# A minibinder against a type I site-specific deoxyribonuclease

This site on a type I site-specific deoxyribonuclease from Lactobacillales poses a mixed chemical problem. A strand offers backbone groups for hydrogen bonding, and around it aromatic and aliphatic side chains lie close to charged ones. A binder has to fit this surface without paying too much to strip water from the polar groups.

Target sequence: MLELSFEKEVVKTLTTGSNQWVERKDLYGATPNQLWANFRDKLNNNNYAKLQGHPLTDTEFNQVKRAIEVPTPYEAAKLLAAENGIGKVEGERDDAKLGTVTLKLFWKADVAGGKSSYEVVRQAVRPRLAGTQDVNPDRRFDVTLLINGLPLIQFD

Starting binder: RRMRFFGAEGAPPEEQLRRAREFLRSQGLNPDPEEFPPTPLYNALKLVLEFHDDEMEELRRAQ

Backbone model:
Amino acid sequence: MLELSFEKEVVKTLTTGSNQWVERKDLYGATPNQLWANFRDKLNNNNYAKLQGHPLTDTEFNQVKRAIEVPTPYEAAKLLAAENGIGKVEGERDDAKLGTVTLKLFWKADVAGGKSSYEVVRQAVRPRLAGTQDVNPDRRFDVTLLINGLPLIQFD
Amino acid sequence: RRMRFFGAEGAPPEEQLRRAREFLRSQGLNPDPEEFPPTPLYNALKLVLEFHDDEMEELRRAQ
């Protein structure tokens, strides 16, 4: 099978019929920052009631990123999806009237179905992390599967 | 073609399958169902298993 044909077949299989994966052509070639922005959007949607209808501000989302202490969304997926991974983060709202919030970052019960989002992205970029044990060069994954905005499965 | 379940970079096909099952177990899901539920995660897992079976058959033929 040609490489391009394989990518198209995987995407077609997952996004048609009752498979419920959503193709995100707007995220093809996504950089880590674009994946972070998508993850922020999923956090806003999945924690809508706790956020009292006010999406996270830049300051508030940076607070979340600092609390999980990872450099990329790929490392965030690894950390949050792990059996003993961080599941919640507390943060102060910029508007003091909103108080503090406890955000659920990963939903074990909803991963297979339910209210989770399932998105397919082609050609996402994973840069090599400086100072890590990751000896692989920068990578571009043919197909990346996002669950709740986290890049959990890759094909290449 | 290589399937990479999260964190399985460079691992052989058996390890990738093991990690996929471990992920399912960690989420409270059946890691080895007799019939795959028609849900997004299990539909993606079917592709992983098909890819794994193809890789194992190629390895056996190469010996």
């Amino acid at each position: 099978m040609l490489e391009l044909s394989f990518e198209k077949e995987v995407v077609k299989t997952l996004t048609t019929g009752s498979n419920q994966w959503v193709e995100r052509k707007d995220l093809y070639g996504a950089t880590p920052n674009q994946l972070w922005a998508n993850f922020r959007d999923k956090l806003n949607n999945n924690n809508y009631a706790k956020l009292q209808g006010h999406p996270l501000t830049d300051t508030e989302f940076n607070q979340v990123k600092r609390a999980i202490e990872v450099p990329t969304p790929y490392e965030a997926a690894k950390l949050l999806a792990a059996e003993n991974g961080i599941g919640k983060v507390e943060g102060e709202r910029d508007d003091a009237k909103l108080g503090t919030v406890t955000l659920k970052l990963f939903w074990k019960a909803d991963v297979a179905g339910g209210k989770s989002s399932y998105e397919v992205v082609r050609q996402a970029v994973r840069p090599r992390l400086a100072g890590t044990q990751d000896v692989n060069p920068d990578r571009r994954f043919d197909v990346t599967l996002l669950i709740n905005g986290l890049p959990l499965i890759q094909f290449d | 073609r290589r399937m990479r379940f999260f964190g399985a970079e460079g691992a052989p096909p058996e390890e990738q399958l093991r990690r996929a099952r471990e992920f399912l177990r960690s989420q409270g899901l059946n890691p080895d169902p007799e019939e795959f539920p028609p849900t997004p995660l299990y539909n993606a897992l079917k592709l992983v298993l098909e890819f794994h079976d193809d890789e194992m058959e190629e390895l056996r033929r190469a010996q």

The binder meets the target with an N-terminal strand, two helices and the loops between them. All structures and binding effects here are computed, and none is measured. Each variant is made from the incumbent, the best design so far, and compared with it. Mutations are carried forward only when they improve the prediction.

1. F6D puts a carboxylate in the loop after the binder's strand, where F6 rests against target K78 and L152 and makes a backbone hydrogen bond with L152. With F6D present, the binder's predicted grip holds steady. The packing disappears but the hydrogen bond survives, which suggests that the backbone matters more here than the ring.

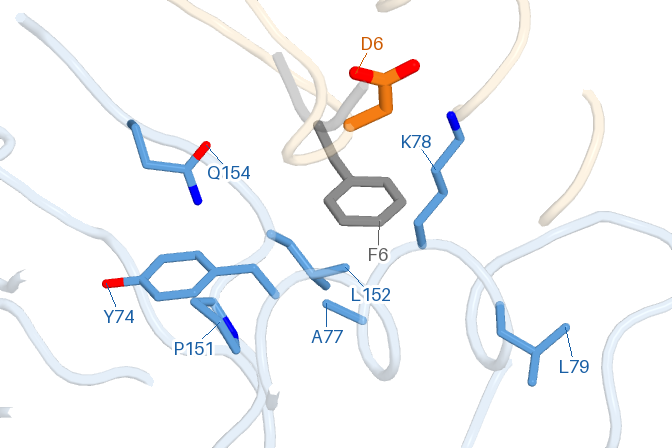
F6D near target K78 and L152, with the old side chain in gray, the new one in orange and target residues in blue. The close-ups each come from a single predicted structure, whose polar contacts are dashed; the text counts only contacts that most of the models share.

2. E9L removes the charge from a binder loop residue that forms salt bridges with target R126 and R139. The variant is predicted to be as good a binder as the incumbent. L9 lies against target F141 instead, so either the nonpolar contact compensates or the salt bridges are worth little.

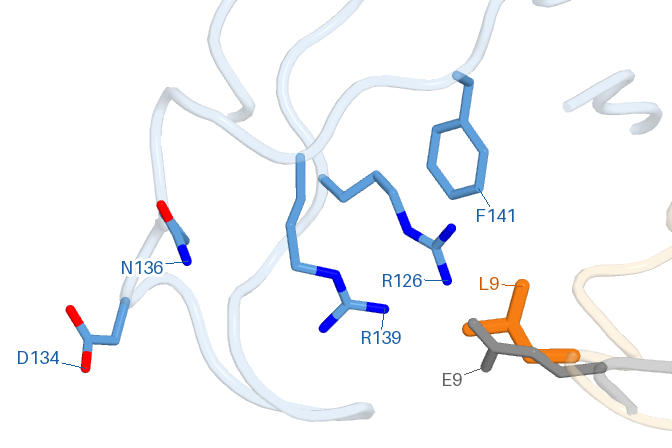
E9L beside target R126, R139 and F141.

3. Q27W and P40L alter both binder helices. Q27, in the first, touches target K108 and V111. P40, at the start of the second, sits against target Q20, W21 and Y118, with its backbone hydrogen-bonded to W21. The pair is computed to lower affinity. No reliable pose emerges, so the new contacts are unknown. Proline's compact, rigid ring may be missed, but the bulky tryptophan could equally be responsible.

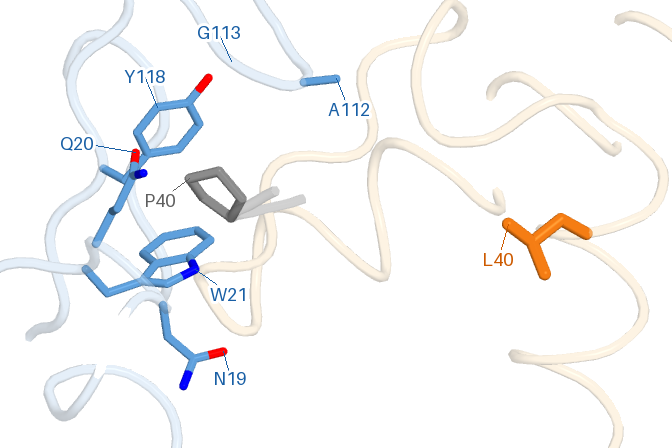
P40L laid onto the incumbent's pose, near target Q20, W21 and Y118.

4. L47F and F51V redistribute bulk along the binder's second helix, where L47 meets target L14 and F51 meets target F6. The upshot is about the same predicted binding. F47 reaches target V10 and T13, V51 has no lasting contact, and binder N43 gains a hydrogen bond to the backbone of target S18. The gains and losses may cancel.

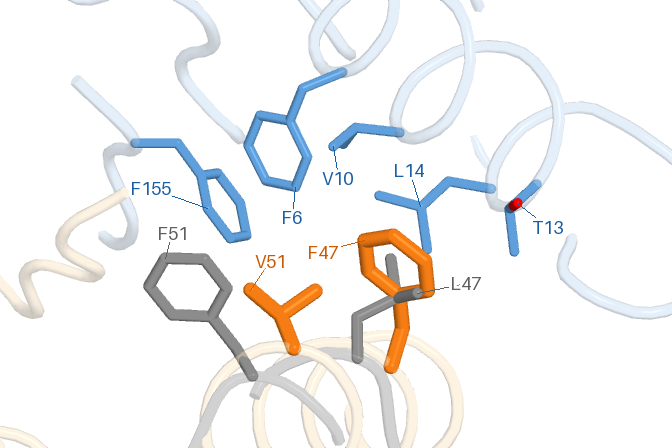
L47F and F51V facing target F6, V10, T13 and L14.

5. P40Y replaces the binder proline beside target Q20, W21 and Y118, while F51L replaces the ring touching target F6. On this prediction, the pair would weaken binding. The binder cannot be placed with confidence. Since position 51 tolerates valine in variant 4, suspicion falls on P40Y, although it is not isolated.

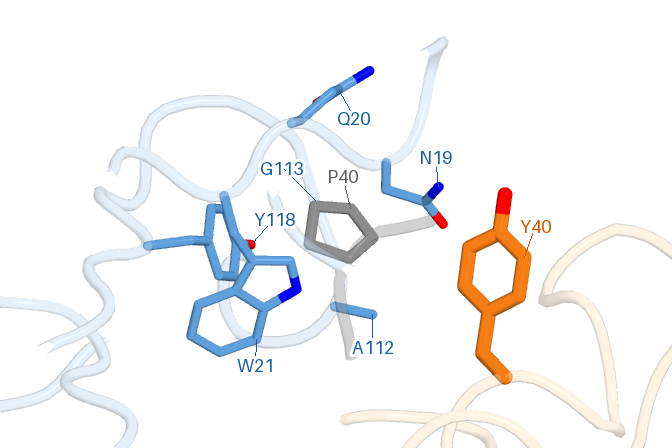
P40Y superimposed on the incumbent's pose, beside target W21 and Y118.

6. R2E and L41E introduce acids into the binder's strand and second helix. R2 pairs through its backbone with target D156, and L41 leans on target V111 and A112. With both mutations present, the hold is expected to loosen. The pose is uncertain, but either change has a plausible cost: E2 could repel target D156, and E41 brings charge to a nonpolar patch.

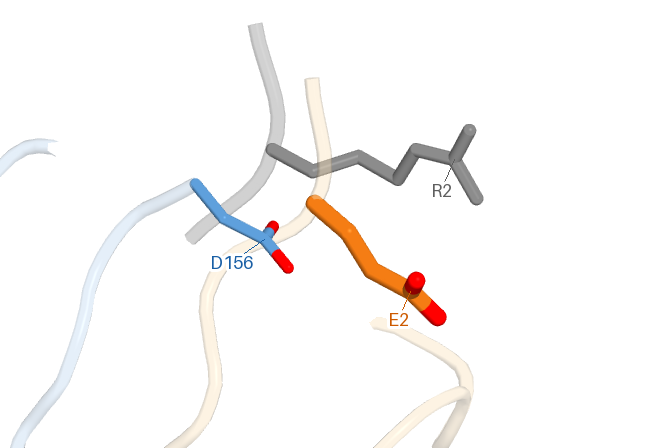
R2E next to target D156.

7. L47N substitutes an amide of similar size for the binder leucine that touches target L14. The model makes this a worse binder than the incumbent. It yields no dependable pose, but here the effect belongs to a single mutation. Asparagine probably gives up water without finding hydrogen-bond partners on the greasy face of the target helix.

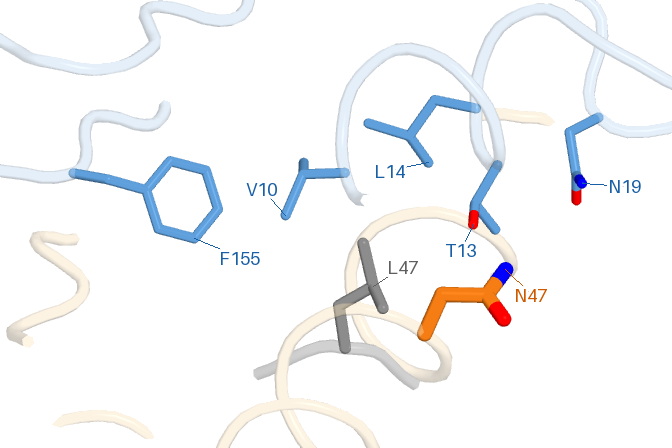
L47N among target V10, L14 and F155.

8. R1K keeps the positive charge at the binder's N-terminus, where R1 only grazes target M1, E3 and D156. The mutation is computed to preserve affinity. K1 forms salt bridges with target E3 and D142 and touches target F6, while binder Q27 picks up target F106. These additions bring no clear benefit, perhaps because a chain end is mobile.

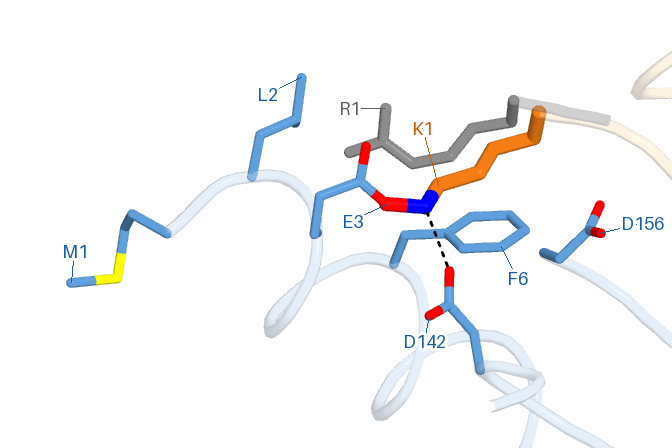
R1K near target E3, F6 and D142.

9. F23V shrinks a residue of the binder's first helix that nestles against target A81, F106 and V111. In short, predicted binding stays about the same. V23 merely brushes target I147 and L152, and binder S26, Q27 and L41 each lose some packing. Q27, however, gains hydrogen bonds to target S116 and the backbone of W107, which may offset the loss.

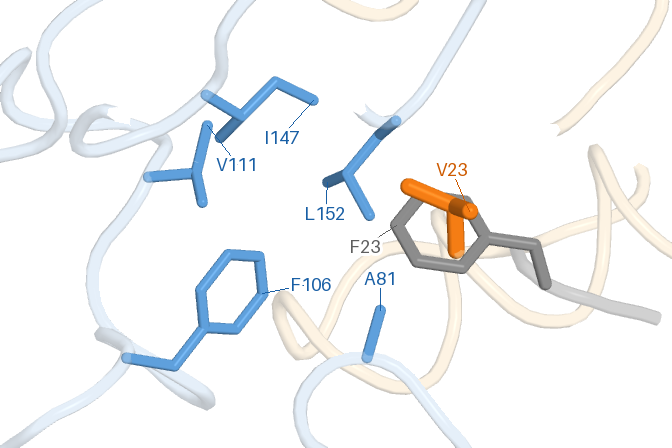
F23V amid target A81, F106, V111, I147 and L152.

10. R4K changes a binder strand residue that pairs with the backbone of target Q154, packs and forms a salt bridge with target D156, and lies near the like charge of target R139. On this prediction, binding would be much the same. K4 retains the backbone bond and the salt bridge, so the guanidinium group itself seems dispensable.

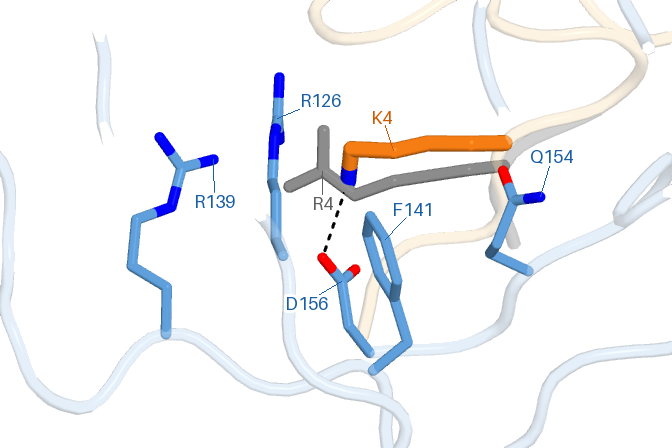
R4K alongside target R139, Q154 and D156.

11. E9D shortens the binder acid that bridges to target R126 and R139, and L41R replaces the leucine against target V111 and A112. With this pair in place, the modelled grip loosens. No convincing pose is found. Position 9 has already tolerated leucine, so the likelier cause is a long, charged side chain at the nonpolar site of position 41.

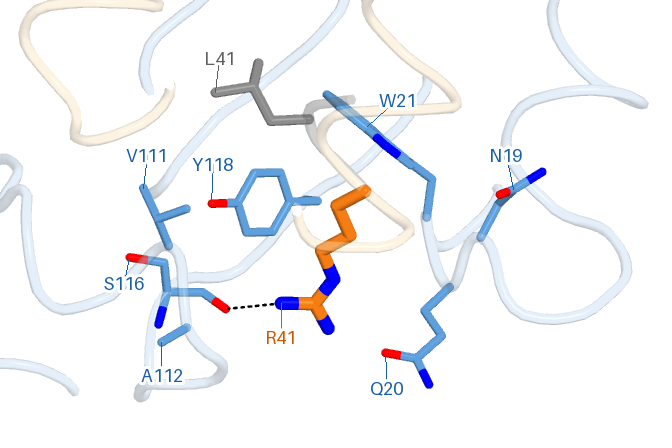
L41R near target V111, A112 and Y118.

12. F5M changes the ring on the binder's strand that covers target I153, and P40E puts an acid in place of the proline against target Q20, W21 and Y118. The variant is predicted to bind worse than the incumbent. Its placement is unresolved. Every replacement of P40 accompanies a decline, which points to the proline, though each comes with a second mutation.

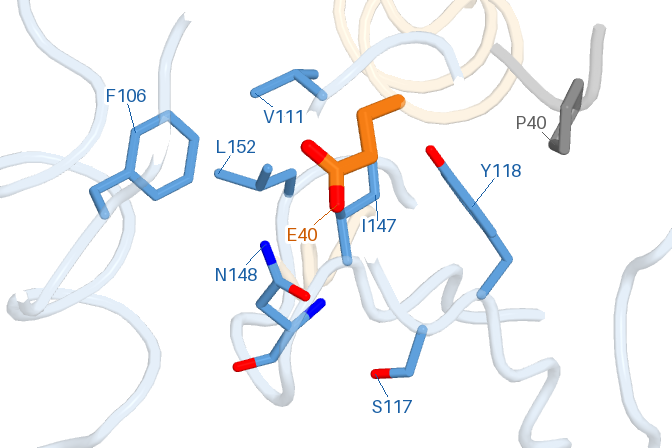
P40E laid onto the incumbent's pose, with target F106, V111 and Y118.

13. E9R reverses the charge of the binder's partner for target R126 and R139. The calculation classes it as affinity-preserving. The salt bridges vanish and R9 sits near the positive charge of target R139. Together with E9L, this suggests that the ion pairs contribute little, possibly because water screens them.

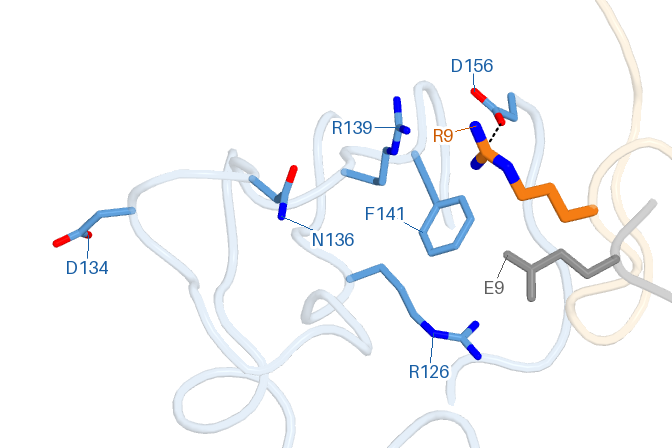
E9R beside target R126 and R139.

14. L47I moves the branch point of the binder side chain resting on target L14. Here the model gives about the same binding. I47 touches target T13, L14 and F155. Given the phenylalanine and asparagine results, hydrophobic character appears to matter more at position 47 than exact shape.

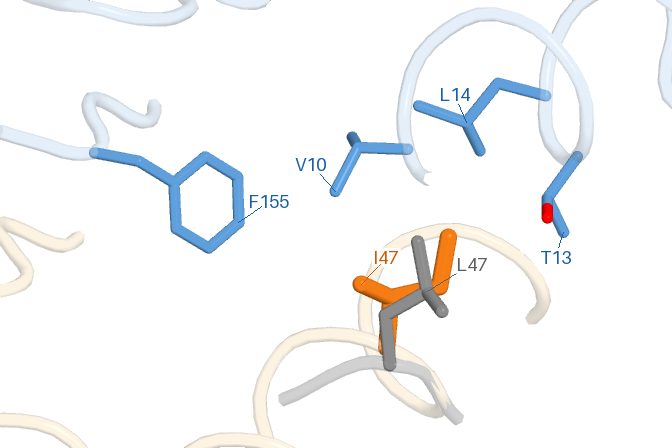
L47I facing target T13, L14 and F155.

15. R1E reverses the charge of the binder's first residue, which skims target M1, E3 and D156, and F51I replaces the ring against target F6. With both present, the hold is expected to stay level. E1 hardly reaches target D156, while I51 meets target F6 and F155. Binder Q27 gains target F106 and L47 gains target V10, but L41 loses target V111. Both mutated positions look permissive.

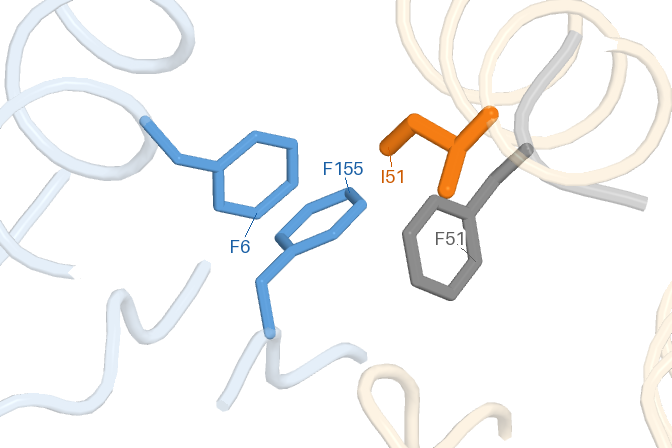
F51I next to target F6 and F155.

16. R1Y puts an aromatic ring at that same lightly engaged binder terminus. The variant is modelled as binding about as well as the incumbent. Y1 hydrogen-bonds to the backbone of target E3 and lies against target E3 and F6. Binder R4, S26 and L41 lose packing on target D156, E83 and V111, respectively, so contact may simply be redistributed.

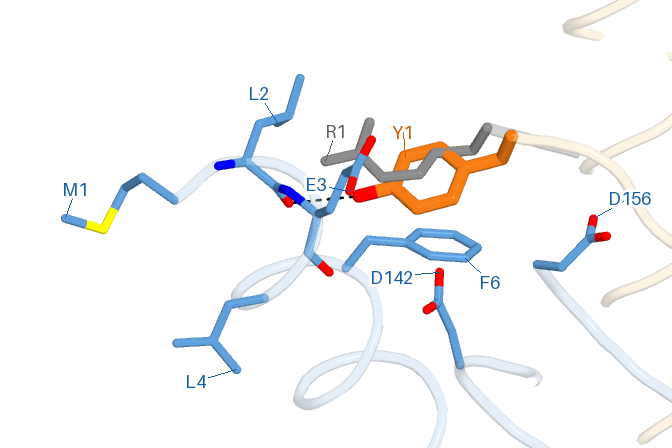
R1Y near target E3 and F6.

17. F6R and L24F alter the binder's loop and first helix. F6 touches target K78 and L152, whereas L24 has no consistent target contact. The result is far better predicted binding, and this variant replaces the starting design as the incumbent. R6 keeps the backbone bond to target L152 and lies along target Y74, A77 and L152, while F24 reaches target I153. Binder V48 also gains target I153 and L41 gains target Y118, although binder R4, S26 and N43 lose some packing. The larger ring may fill space over the target strand while arginine's long chain fits against the target helix. Neither mutation is tested alone, so the credit belongs to the pair.

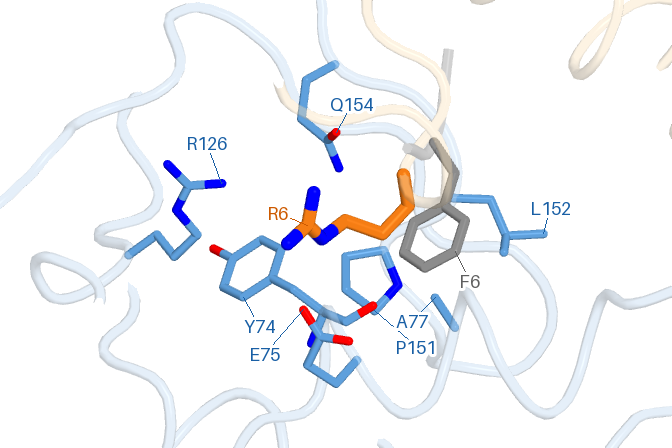
F6R among target Y74, A77 and L152.

18. G7E and L41F are added to the incumbent carrying F6R and L24F. Binder G7, in the loop, scarcely contacts target K78, and L41 now rests on target Y118. On this prediction, binding would be far weaker. There is no trustworthy pose to inspect. Phenylalanine may be too bulky at position 41, or the loop may need glycine's backbone freedom.

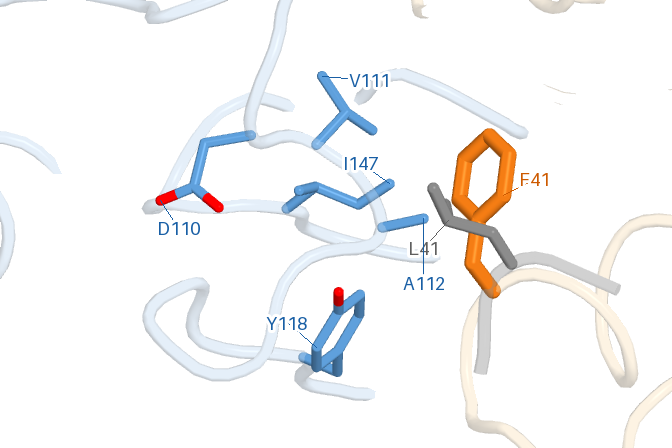
L41F near target V111, A112 and Y118.

19. A11L enlarges a binder loop residue that has no stable contact with the target. The mutation is computed to enhance affinity, and the variant becomes the incumbent. L11 reaches target P73, binder F5 gains target L80 and L152, and R6 trades target Y74 for L80. Binder R4 loses both its salt bridge to target D156 and its proximity to the like charge of target R126. The benefit probably comes from broader nonpolar contact along the target helix.

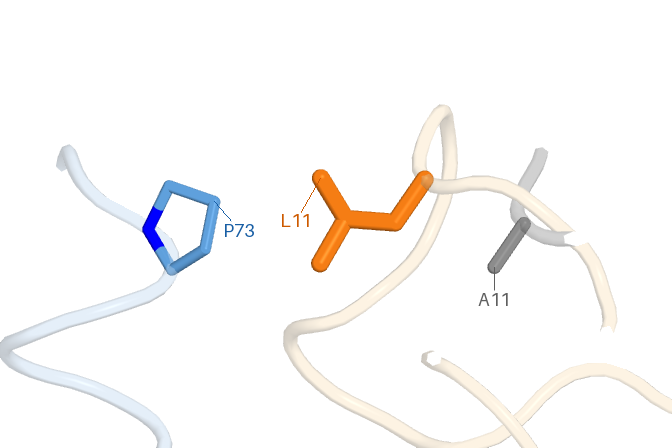
A11L beside target P73.

The best design of the series carries F6R, A11L and L24F. It is predicted to bind far better than the start, and its interface is modelled with confidence.

Final binder: RRMRFRGAEGLPPEEQLRRAREFFRSQGLNPDPEEFPPTPLYNALKLVLEFHDDEMEELRRAQ

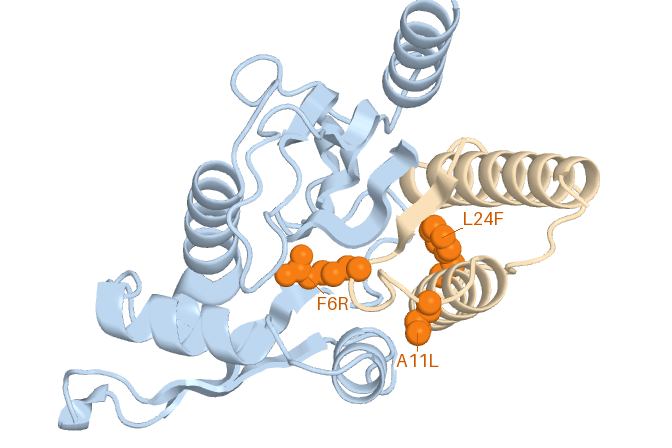
The final complex, with the target in pale blue, the binder in pale orange and the side chains of F6R, A11L and L24F as orange spheres.

The predictions favor a binder that pairs with the target's strand and surrounds it with nonpolar packing. Binder positions 2, 4 and 6 make backbone hydrogen bonds to target D156, Q154 and L152. Hydrophobic binder residues M3, F5, F24 and V48 gather on target I153, with M3 and V48 also covering target F155. Arginine at 6 and phenylalanine at 24 are favored as a pair, and leucine at 11 extends the interface to target P73.

On the binder's second helix, the predictions favor proline at 40 against target W21 and Y118, and leucine at 41 against target Y118. Every variant replacing either fares worse, though always with another mutation alongside, so it is prudent to keep the proline and avoid charge or extra bulk at 41. Position 47 should be hydrophobic to suit target V10, L14 and F155: leucine, isoleucine and phenylalanine all serve, whereas polar asparagine weakens predicted binding. Binder positions 23 and 51 accept smaller nonpolar residues in the starting design, and adjusting charge at positions 1 and 9 offers little predicted return.